# A nanobody on the loops of a pentapeptide repeat protein

The surface this nanobody covered is made mostly of loops, with exposed hydrophobic and aromatic side chains lying among arginines and lysines. It belongs to a pentapeptide repeat-containing protein from the Terrabacteria group. All the structures and binding effects described here were computed, and none was measured.

Target sequence: MANQQHYSILNHGVSLWNLWRKEHPDILPDLSGLILIKANLNRANLSRADLNRASLSRIDLSESNLSEANLSGAILYRANLNQTNLSKADLSLAFLVRSELIRANLRGASLKGANLSKVDLYSADLMFADLNGTDLSEANLSGACLNGSFLYRANLAYADLSDANLSGAILDEANLRGAIYAQEQFSRAKSYVNIIR

Starting nanobody: QVQLQESGGGLVQAGGSLRLSCAASGYTFPPLLTAWYRQAPGKEREFVAAITFDGNTGYADSVKGRFTISRDNAKNTVYLQMNSLKPEDTAVYYCAALLAGDEVNDEYWGQGTQVTVSS

The predicted pose of the binder on its target:
């Protein structure tokens, strides 16, 4: 359950929230289970915040800092996460269907079992991300950096991987049915045993 | 066709109770989110309460402890139990549902039900 004081500060707007974060850097926000639908949190400092199971559908988090945040099980349907810093965030089991993550930083993030079907990850940085069992069906991953990422049993059916960097990636048992890619992209992958074509 | 129909509104004395219902048809239940909003004359529509796909609930500060949202999946219905009503709760109450999937429109609204709390 979200901390009532933290929620109250957030409700007064991003500027007051960011000032509070700057003046209290040792306090980790507790926003767990919070329901914010269609809110505008553009450029909010939510680093290391607990947003476990928060309902954030259609939220604007563009250009925000969510590094190291706990978003496990969060509902982010059609969220705007363009240019958001999600490095090392926990997005395991999150529901991100149809969200926008253009140029988002997901370096080292956990997306295990998350649903990212139909997301826009154009030019996103997913280096070292844990995408095991992630649903990326119909995702736009064109130009994305997937270097060193873990895609074991990921669903990439009908995804666009044009110009994506797969160097060092593990794609064993991934579903690539209908995906767009060049064969040369796999030459730098670490492993792609038993992929579905 | 997705439809949401509110019912249960009416005139009630301060301190009284009402239960609103939002009956849904035309989609696979439950949606990602079902929420109650209200709008008083001359004011913006404001959030009241929500219940998520996985049963998590949330409330506006002004109604916490007085209102309870719940869901009956067998009846495709979401309820808002409103206790200890105050004149400032007077508004038209709307239910809204957010559906995920292949639909072009994913947000649906009912037509609203009037709640009037007399002093």
């Amino acid at each position: 359950m979200a901390n009532q004081q933290h929620y109250s500060i957030l409700n007064h707007g991003v500027s007051l929230w960011n000032l509070w974060r700057k003046e209290h850097p040792d306090i980790l926000p507790d926003l767990s289970g919070l329901i914010l639908i269609k809110a505008n949190l553009n450029r909010a400092n939510l680093s290391r915040a607990d947003l476990n199971r928060a309902s954030l559908s259609r939220i604007d988090l563009s250009e925000s800092n969510l590094s190291e945040a706990n978003l496990s099980g969060a509902i982010l349907y059609r969220a705007n996460l363009n240019q958001t810093n999600l490095s090392k965030a926990d997005l395991s089991l999150a529901f991100l269907v149809r969200s926008e993550l253009i140029r988002a930083n997901l370096r080292g993030a956990s997306l295990k079992g998350a649903n990212l079907s139909k997301v826009d990850l154009y030019s996103a940085d997913l280096m070292f991300a844990d995408l095991n069992g992630t649903d990326l069906s119909e995702a736009n991953l064109s130009g994305a950096c997937l270097n060193g990422s873990f895609l074991y049993r990921a669903n990439l059916a009908y995804a666009d991987l044009s110009d994506a960097n797969l160097s060092g990636a593990i794609l064993d048992e991934a579903n690539l049915r209908g995906a767009i890619y060049a064969q040369e992209q796999f030459s730098r992958a670490k492993s792609y045993v038993n992929i579905i074509r | 066709q997705v439809q949401l129909q509110e019912s249960g509104g009416g005139l009630v004395q301060a301190g009284g109770s009402l239960r609103l219902s939002c009956a849904a048809s035309g989609y696979t239940f439950p949606p990602l989110l079902t929420a109650w909003y209200r709008q008083a004359p001359g004011k913006e529509r404001e959030f009241v309460a929500a219940i998520t796909f996985d049963g998590n609930t949330g409330y506006a500060d002004s109604v916490k402890g007085r209102f309870t949202i719940s869901r009956d999946n067998a009846k495709n219905t979401v309820y808002l139990q409103m206790n200890s009503l105050k004149p400032e709760d007077t508004a038209v109450y709307y239910c809204a549902a957010l559906l995920a999937g292949d639909e072009v429109n994913d947000e649906y609204w009912g037509q609203g039900t009037q709640v009037t709390v007399s002093s």

Residues are numbered sequentially along each chain, without an antibody numbering scheme. In the starting model, L32 of CDR1 lay against target Y77 and F95, and its neighbour L33 against target I37. CDR2 covered target I35 and I75, with its D54 paired to target R53. CDR3 gathered around target Y77 and offered acidic side chains to the target's K38, R58, R78 and K118.

## CDR2 and CDR3 at the polar contacts

The first candidate, T52N+G101D, was predicted to improve binding and became the running best. Binder T52 had rested on target I75, whereas the asparagine lay against target I35 and hydrogen-bonded to target S55. Binder position 101 went from grazing target R98 to making a backbone hydrogen bond with it. These gains apparently outweighed the loss of the links from binder N56 to target G33 and from binder D106 to target R58, though neither swap can be credited alone.

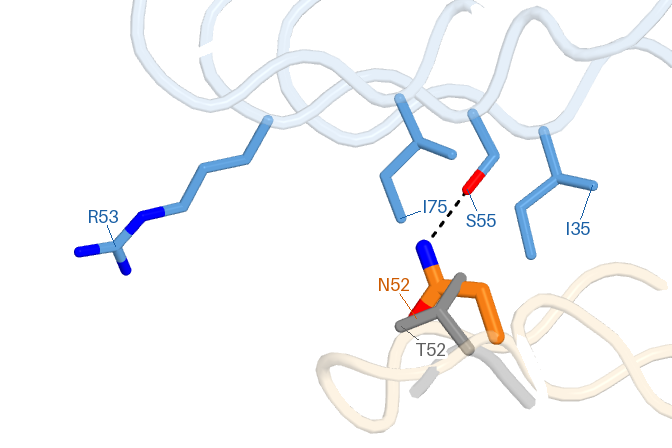
T52N beside target I35, R53, S55 and I75, with the old side chain in gray, the new one in orange and the target's residues in blue. Each close-up shows one of several predicted models, with close polar atoms joined by dashes; some don't hold up in repeat predictions, and the text doesn't count them.

L98Q+E103R was predicted to weaken binding and was dropped. The glutamine stayed on target Y77 but exchanged packing against target R58 for a hydrogen bond to target S57, while the arginine left target R98 for target K118 and D135. The nanobody shifted, breaking the salt bridges from binder D102 to target K118 and from binder E107 to target K38. The new polar contacts seem not to have repaid those losses.

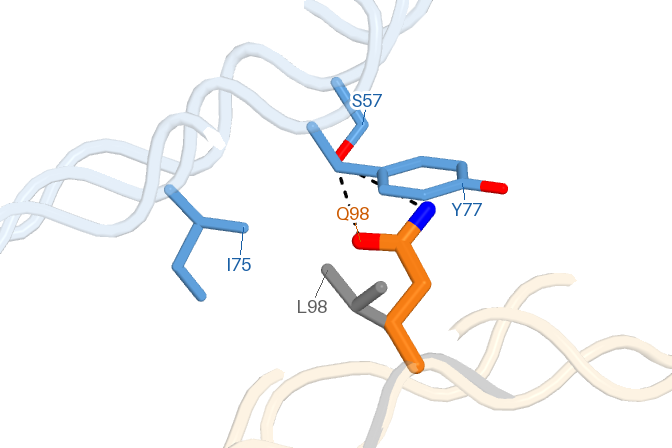
L98Q with target S57, I75 and Y77, the old binder superposed on the new pose.

## The hydrophobic patches and their charged neighbours

With L33I, the change was predicted to impair binding, so leucine stayed. Leucine had reached both I35 and I37 of the target, but isoleucine, which branches nearer the backbone, reached only I37. Binder L99 also lost its backbone hydrogen bond to target Y77, although binder D106 regained target R58. Since both side chains are similarly greasy, shape was probably the issue.

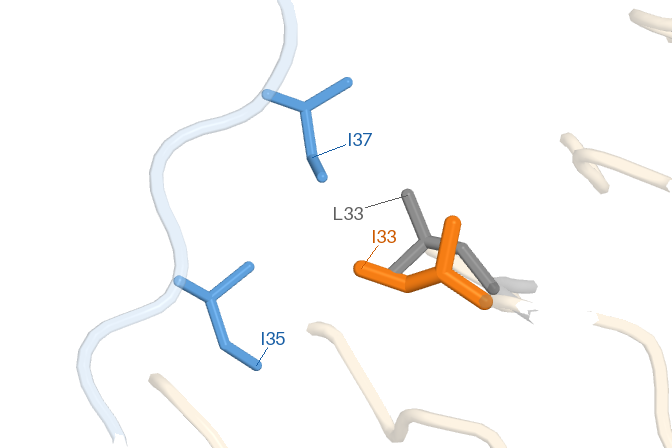
L33I next to target I35 and I37.

A100W was predicted to weaken binding greatly and was discarded. The alanine's methyl group had sat against target Y77 and F95, and with tryptophan the nanobody could not be placed reliably. An indole might look a natural partner for those rings, but there was probably no room for it.

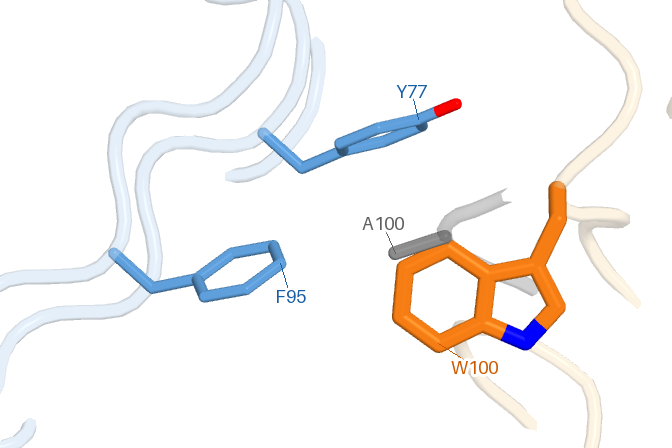
A100W with target Y77 and F95.

Another candidate, L33R, was predicted to impair binding severely and was rejected. It gave no trustworthy complex to inspect. Replacing the leucine on target I35 and I37 with a long, charged side chain would plausibly cost hydrophobic contact while bringing positive charge to an already basic surface.

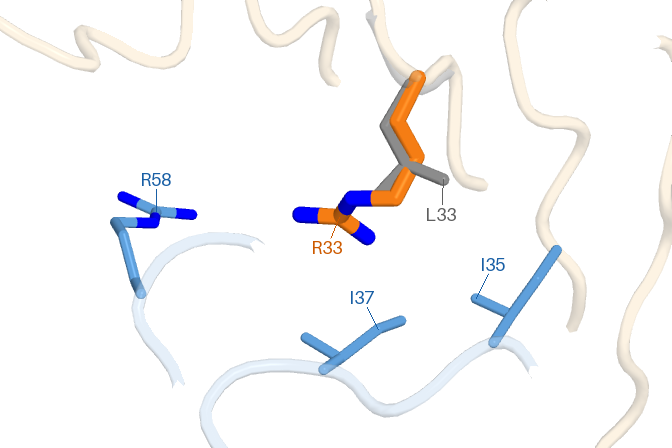
L33R superposed on the earlier design's pose, with target I35, I37 and R58.

The pair D54I+E107Q was predicted to weaken binding sharply and was not kept. In the running best, binder D54 only skimmed target R53, G73 and I75, whereas binder E107 formed salt bridges with target K38 and R58. Neutralising the glutamate is thus a likely cause, but with both acids removed and the docking uncertain, the blame cannot be divided.

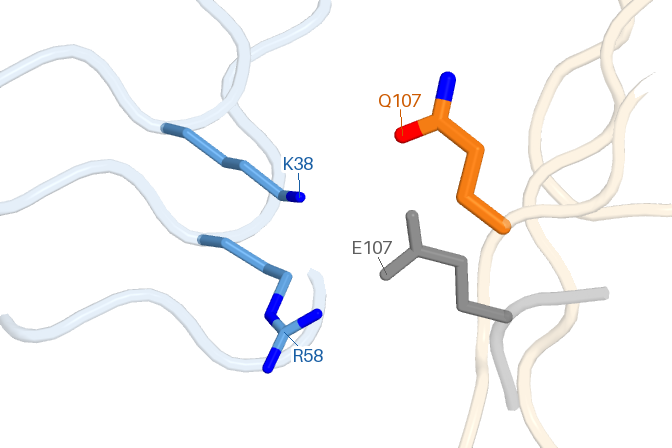
E107Q alongside target K38 and R58.

L33M+F53L was predicted to impair binding heavily, leaving the running best unchanged. No dependable pose emerged. Binder F53 had made only glancing contact with target I75, so suspicion falls more on the flexible methionine that replaced leucine against target I35 and I37, though it was never tested alone.

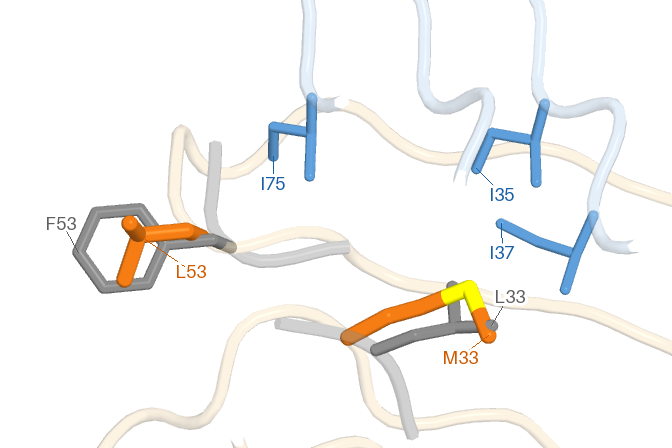
L33M and F53L with target I35, I37 and I75.

## CDR3 beside target F95 and V97

N105V was predicted to strengthen binding and was carried forward. The asparagine had held no lasting contact, while valine settled onto target F95 and V97, a good match for a small nonpolar side chain. The whole nanobody also moved. Its Y37 gained a hydrogen bond to target R58, and its R45 and N56 made backbone-mediated ones to target K38 and G33, while its L32, L99 and A100 gave up contacts with target Y77. The benefit may reflect both the new packing and the new seating.

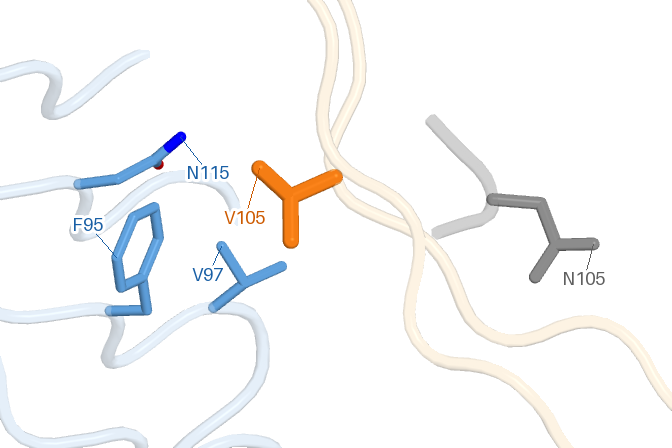
N105V with target F95, V97 and N115, the old binder superposed on the new pose.

## CDR2 around target R53 and I35

Together, F53I+E103Y were predicted to improve binding, and both joined the running best. The contacts do not explain why. Binder position 53 merely brushed target R53 before and after, binder position 103 had no stable partner either way, and the hydrogen bond from binder Y37 to target R58 disappeared.

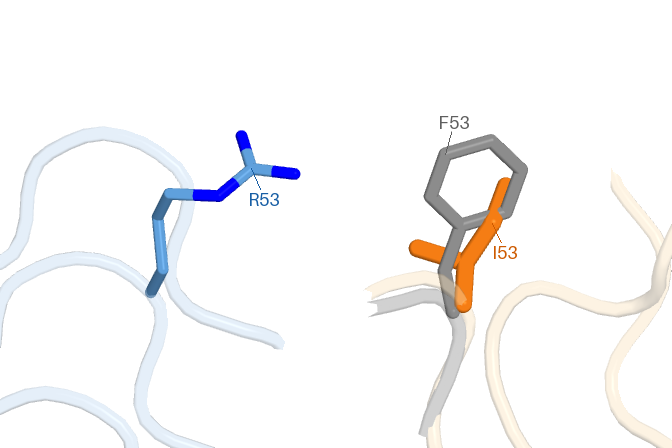
F53I near target R53.

D54N+Y103E was predicted to weaken binding greatly and was set aside. By now binder D54 formed a salt bridge with target R53, and asparagine, similar in shape but neutral, hardly engaged that arginine. The lost charge pair is the visible explanation, although the return to glutamate at binder position 103, still without a steady contact, may have contributed.

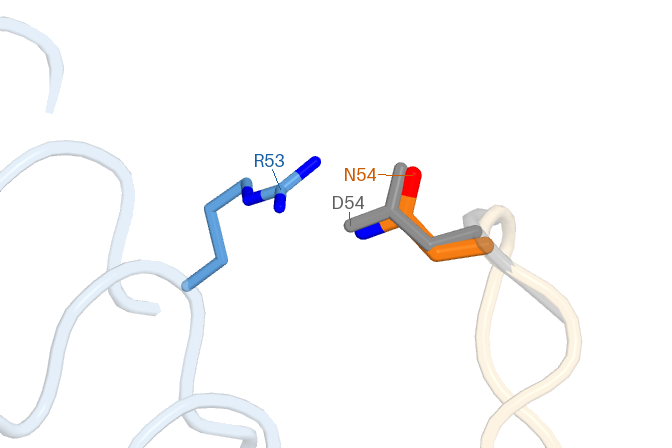
D54N with target R53.

The swap T57W was predicted to impair binding and was not retained. Threonine had only grazed target I35, and the much larger tryptophan did no more. Binder D106 even gained a hydrogen bond to target Y77, so the contacts leave the decline unexplained.

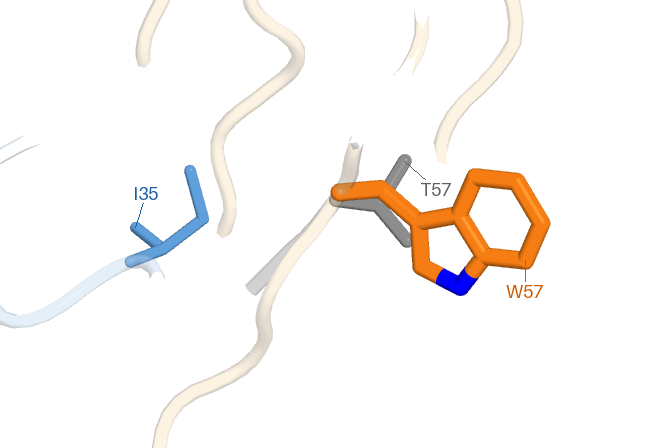
T57W beside target I35.

I53T+D54A was predicted to weaken binding by a wide margin and was dropped. Neither new side chain held on to the target, and the salt bridge to target R53 was gone. As with D54N+Y103E, binder A50 picked up contact with target I35 without rescuing the candidate. This again suggests that the aspartate's charge mattered, although it was never removed on its own.

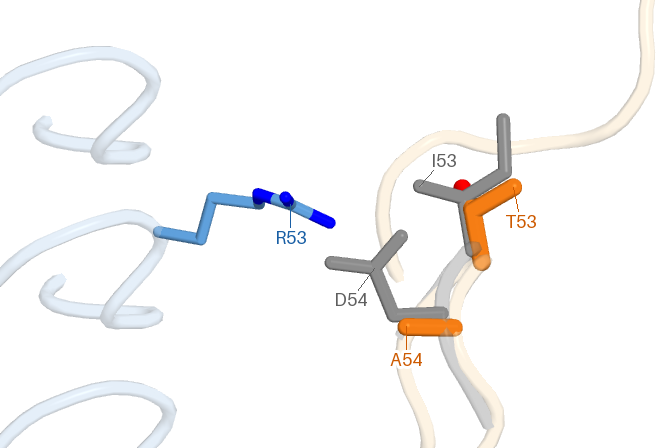
D54A and I53T with target R53.

## CDR3 around target Y77, and the CDR2 flank

The candidate L98S+E107A was predicted to impair binding severely and was rejected. Binder L98 and E107 had both leaned on target Y77, with the glutamate also paired to target R58. Shortening them left no reliable pose, presumably because packing and charge pairing were taken away together.

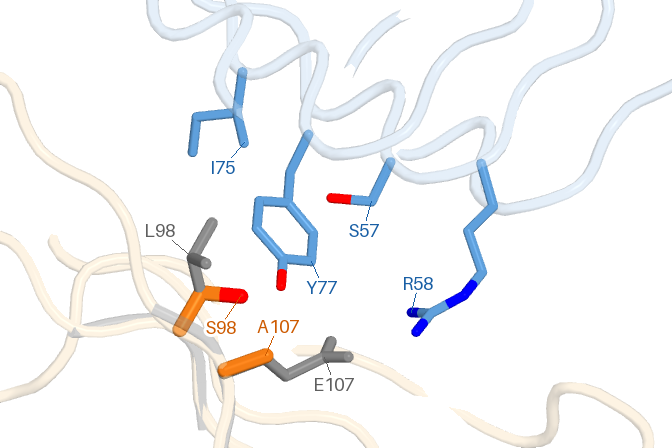
L98S and E107A superposed on the earlier design's pose, with target S57, R58, I75 and Y77.

G58Y+E107D was predicted to weaken binding drastically, and the running best stood. The complex could not be modelled with confidence. Aspartate keeps the charge of binder E107 but may be too short to reach target R58 and lie along target Y77. Equally, tyrosine may not fit where binder G58 had just approached target I35.

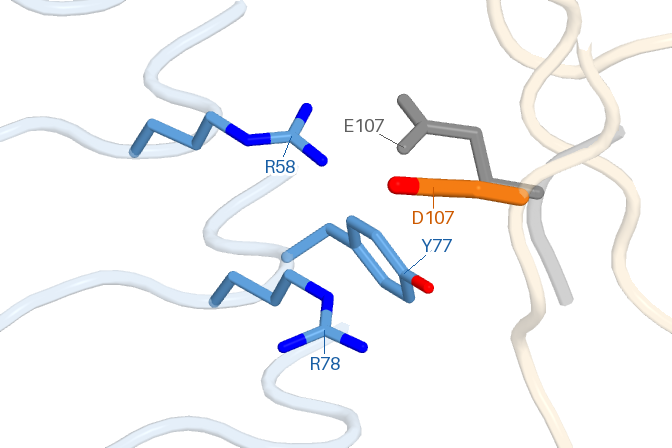
E107D superposed on the earlier design's pose, with target R58, Y77 and R78.

V105F was predicted to leave binding about the same, so valine remained. The phenyl ring kept the contacts with target F95 and V97 and extended to target Y77, while binder A50 replaced binder N52 against target I35. The patch seemed to tolerate a larger hydrophobic group without rewarding it.

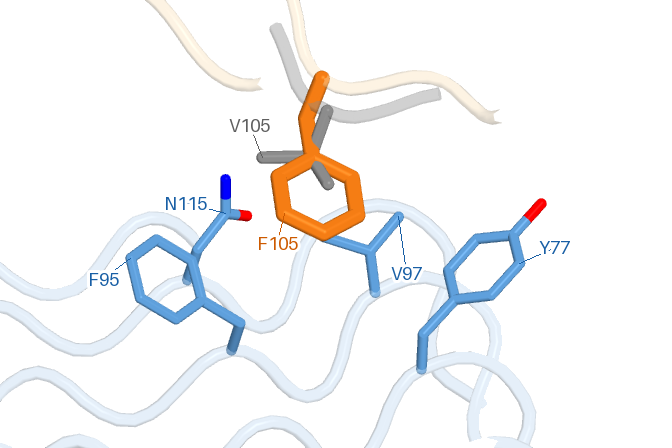
V105F among target Y77, F95, V97 and N115.

N52Q+D106Y was predicted to impair binding greatly and was discarded. It yielded no convincing pose. Binder N52 had fitted against target I35 and hydrogen-bonded to target S55, an arrangement an extra methylene could spoil. Binder D106 had scarcely touched target Y77 and R98, but trading an acid for a bulky ring near that arginine may also have been costly.

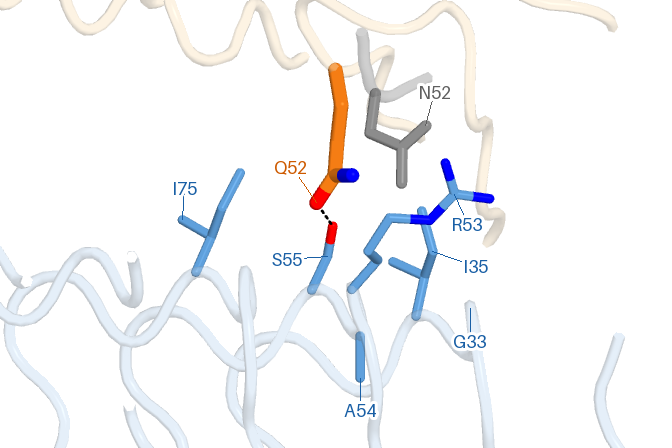
N52Q with target G33, I35, R53, A54, S55 and I75.

D54E was predicted to weaken binding, so aspartate was kept. The salt bridge to target R53 survived, but binder N52 came away from target I35. V105F had lost that same contact without a net penalty, so it is at best a partial explanation. The longer acid may simply have fitted the loop less comfortably.

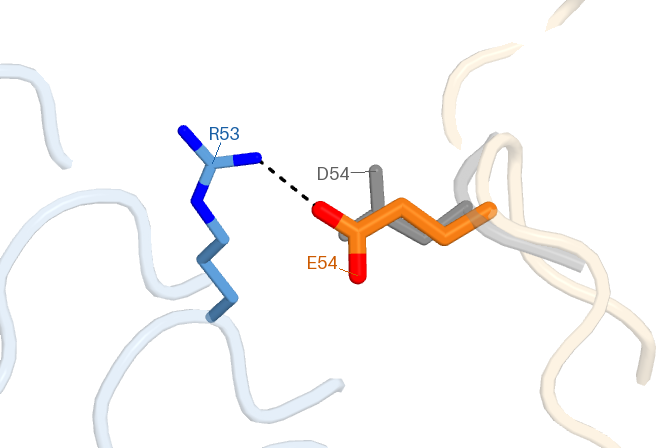
D54E next to target R53.

## The interface as a whole

The best design overall carried T52N+F53I+G101D+E103Y+N105V. It was predicted to bind far better than the starting nanobody, and its interface was modelled with confidence.

Final nanobody: QVQLQESGGGLVQAGGSLRLSCAASGYTFPPLLTAWYRQAPGKEREFVAAINIDGNTGYADSVKGRFTISRDNAKNTVYLQMNSLKPEDTAVYYCAALLADDYVVDEYWGQGTQVTVSS

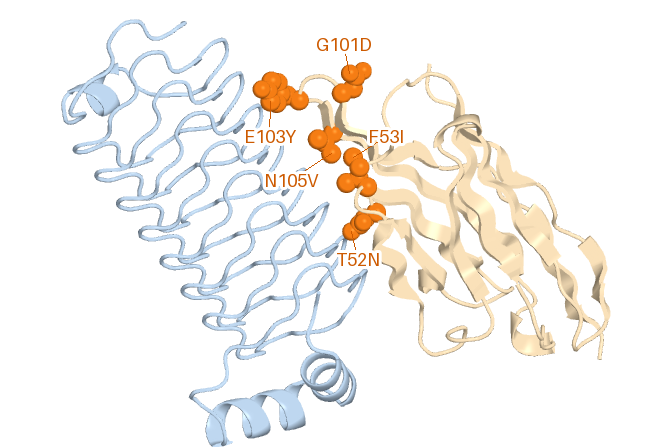
The whole final complex, with the target in pale blue, the binder in pale orange and the side chains that differ from the start as orange spheres.

The predictions favor modestly sized hydrophobic side chains on this target's nonpolar patches. Binder L33 and framework F47 covered target I37, binder L98 covered target Y77, and binder L32 met target F95. At binder position 105, valine on target F95 and V97 was the only gain traced to a single swap, and phenylalanine served about as well.

Around those patches, they favor polar groups with the appropriate charge and reach: aspartate at binder position 54 for target R53, glutamate at 107 for target R58, and asparagine at 52 for target S55, though the evidence for the last two came from paired swaps. Hydrogen bonds involving the backbone, from binder R45 to target K38 and from binder N56 to target G33, completed the interface. The predictions argue against neutralising or resizing those acids, replacing the binder's L33, or putting tryptophan at its positions 57 or 100.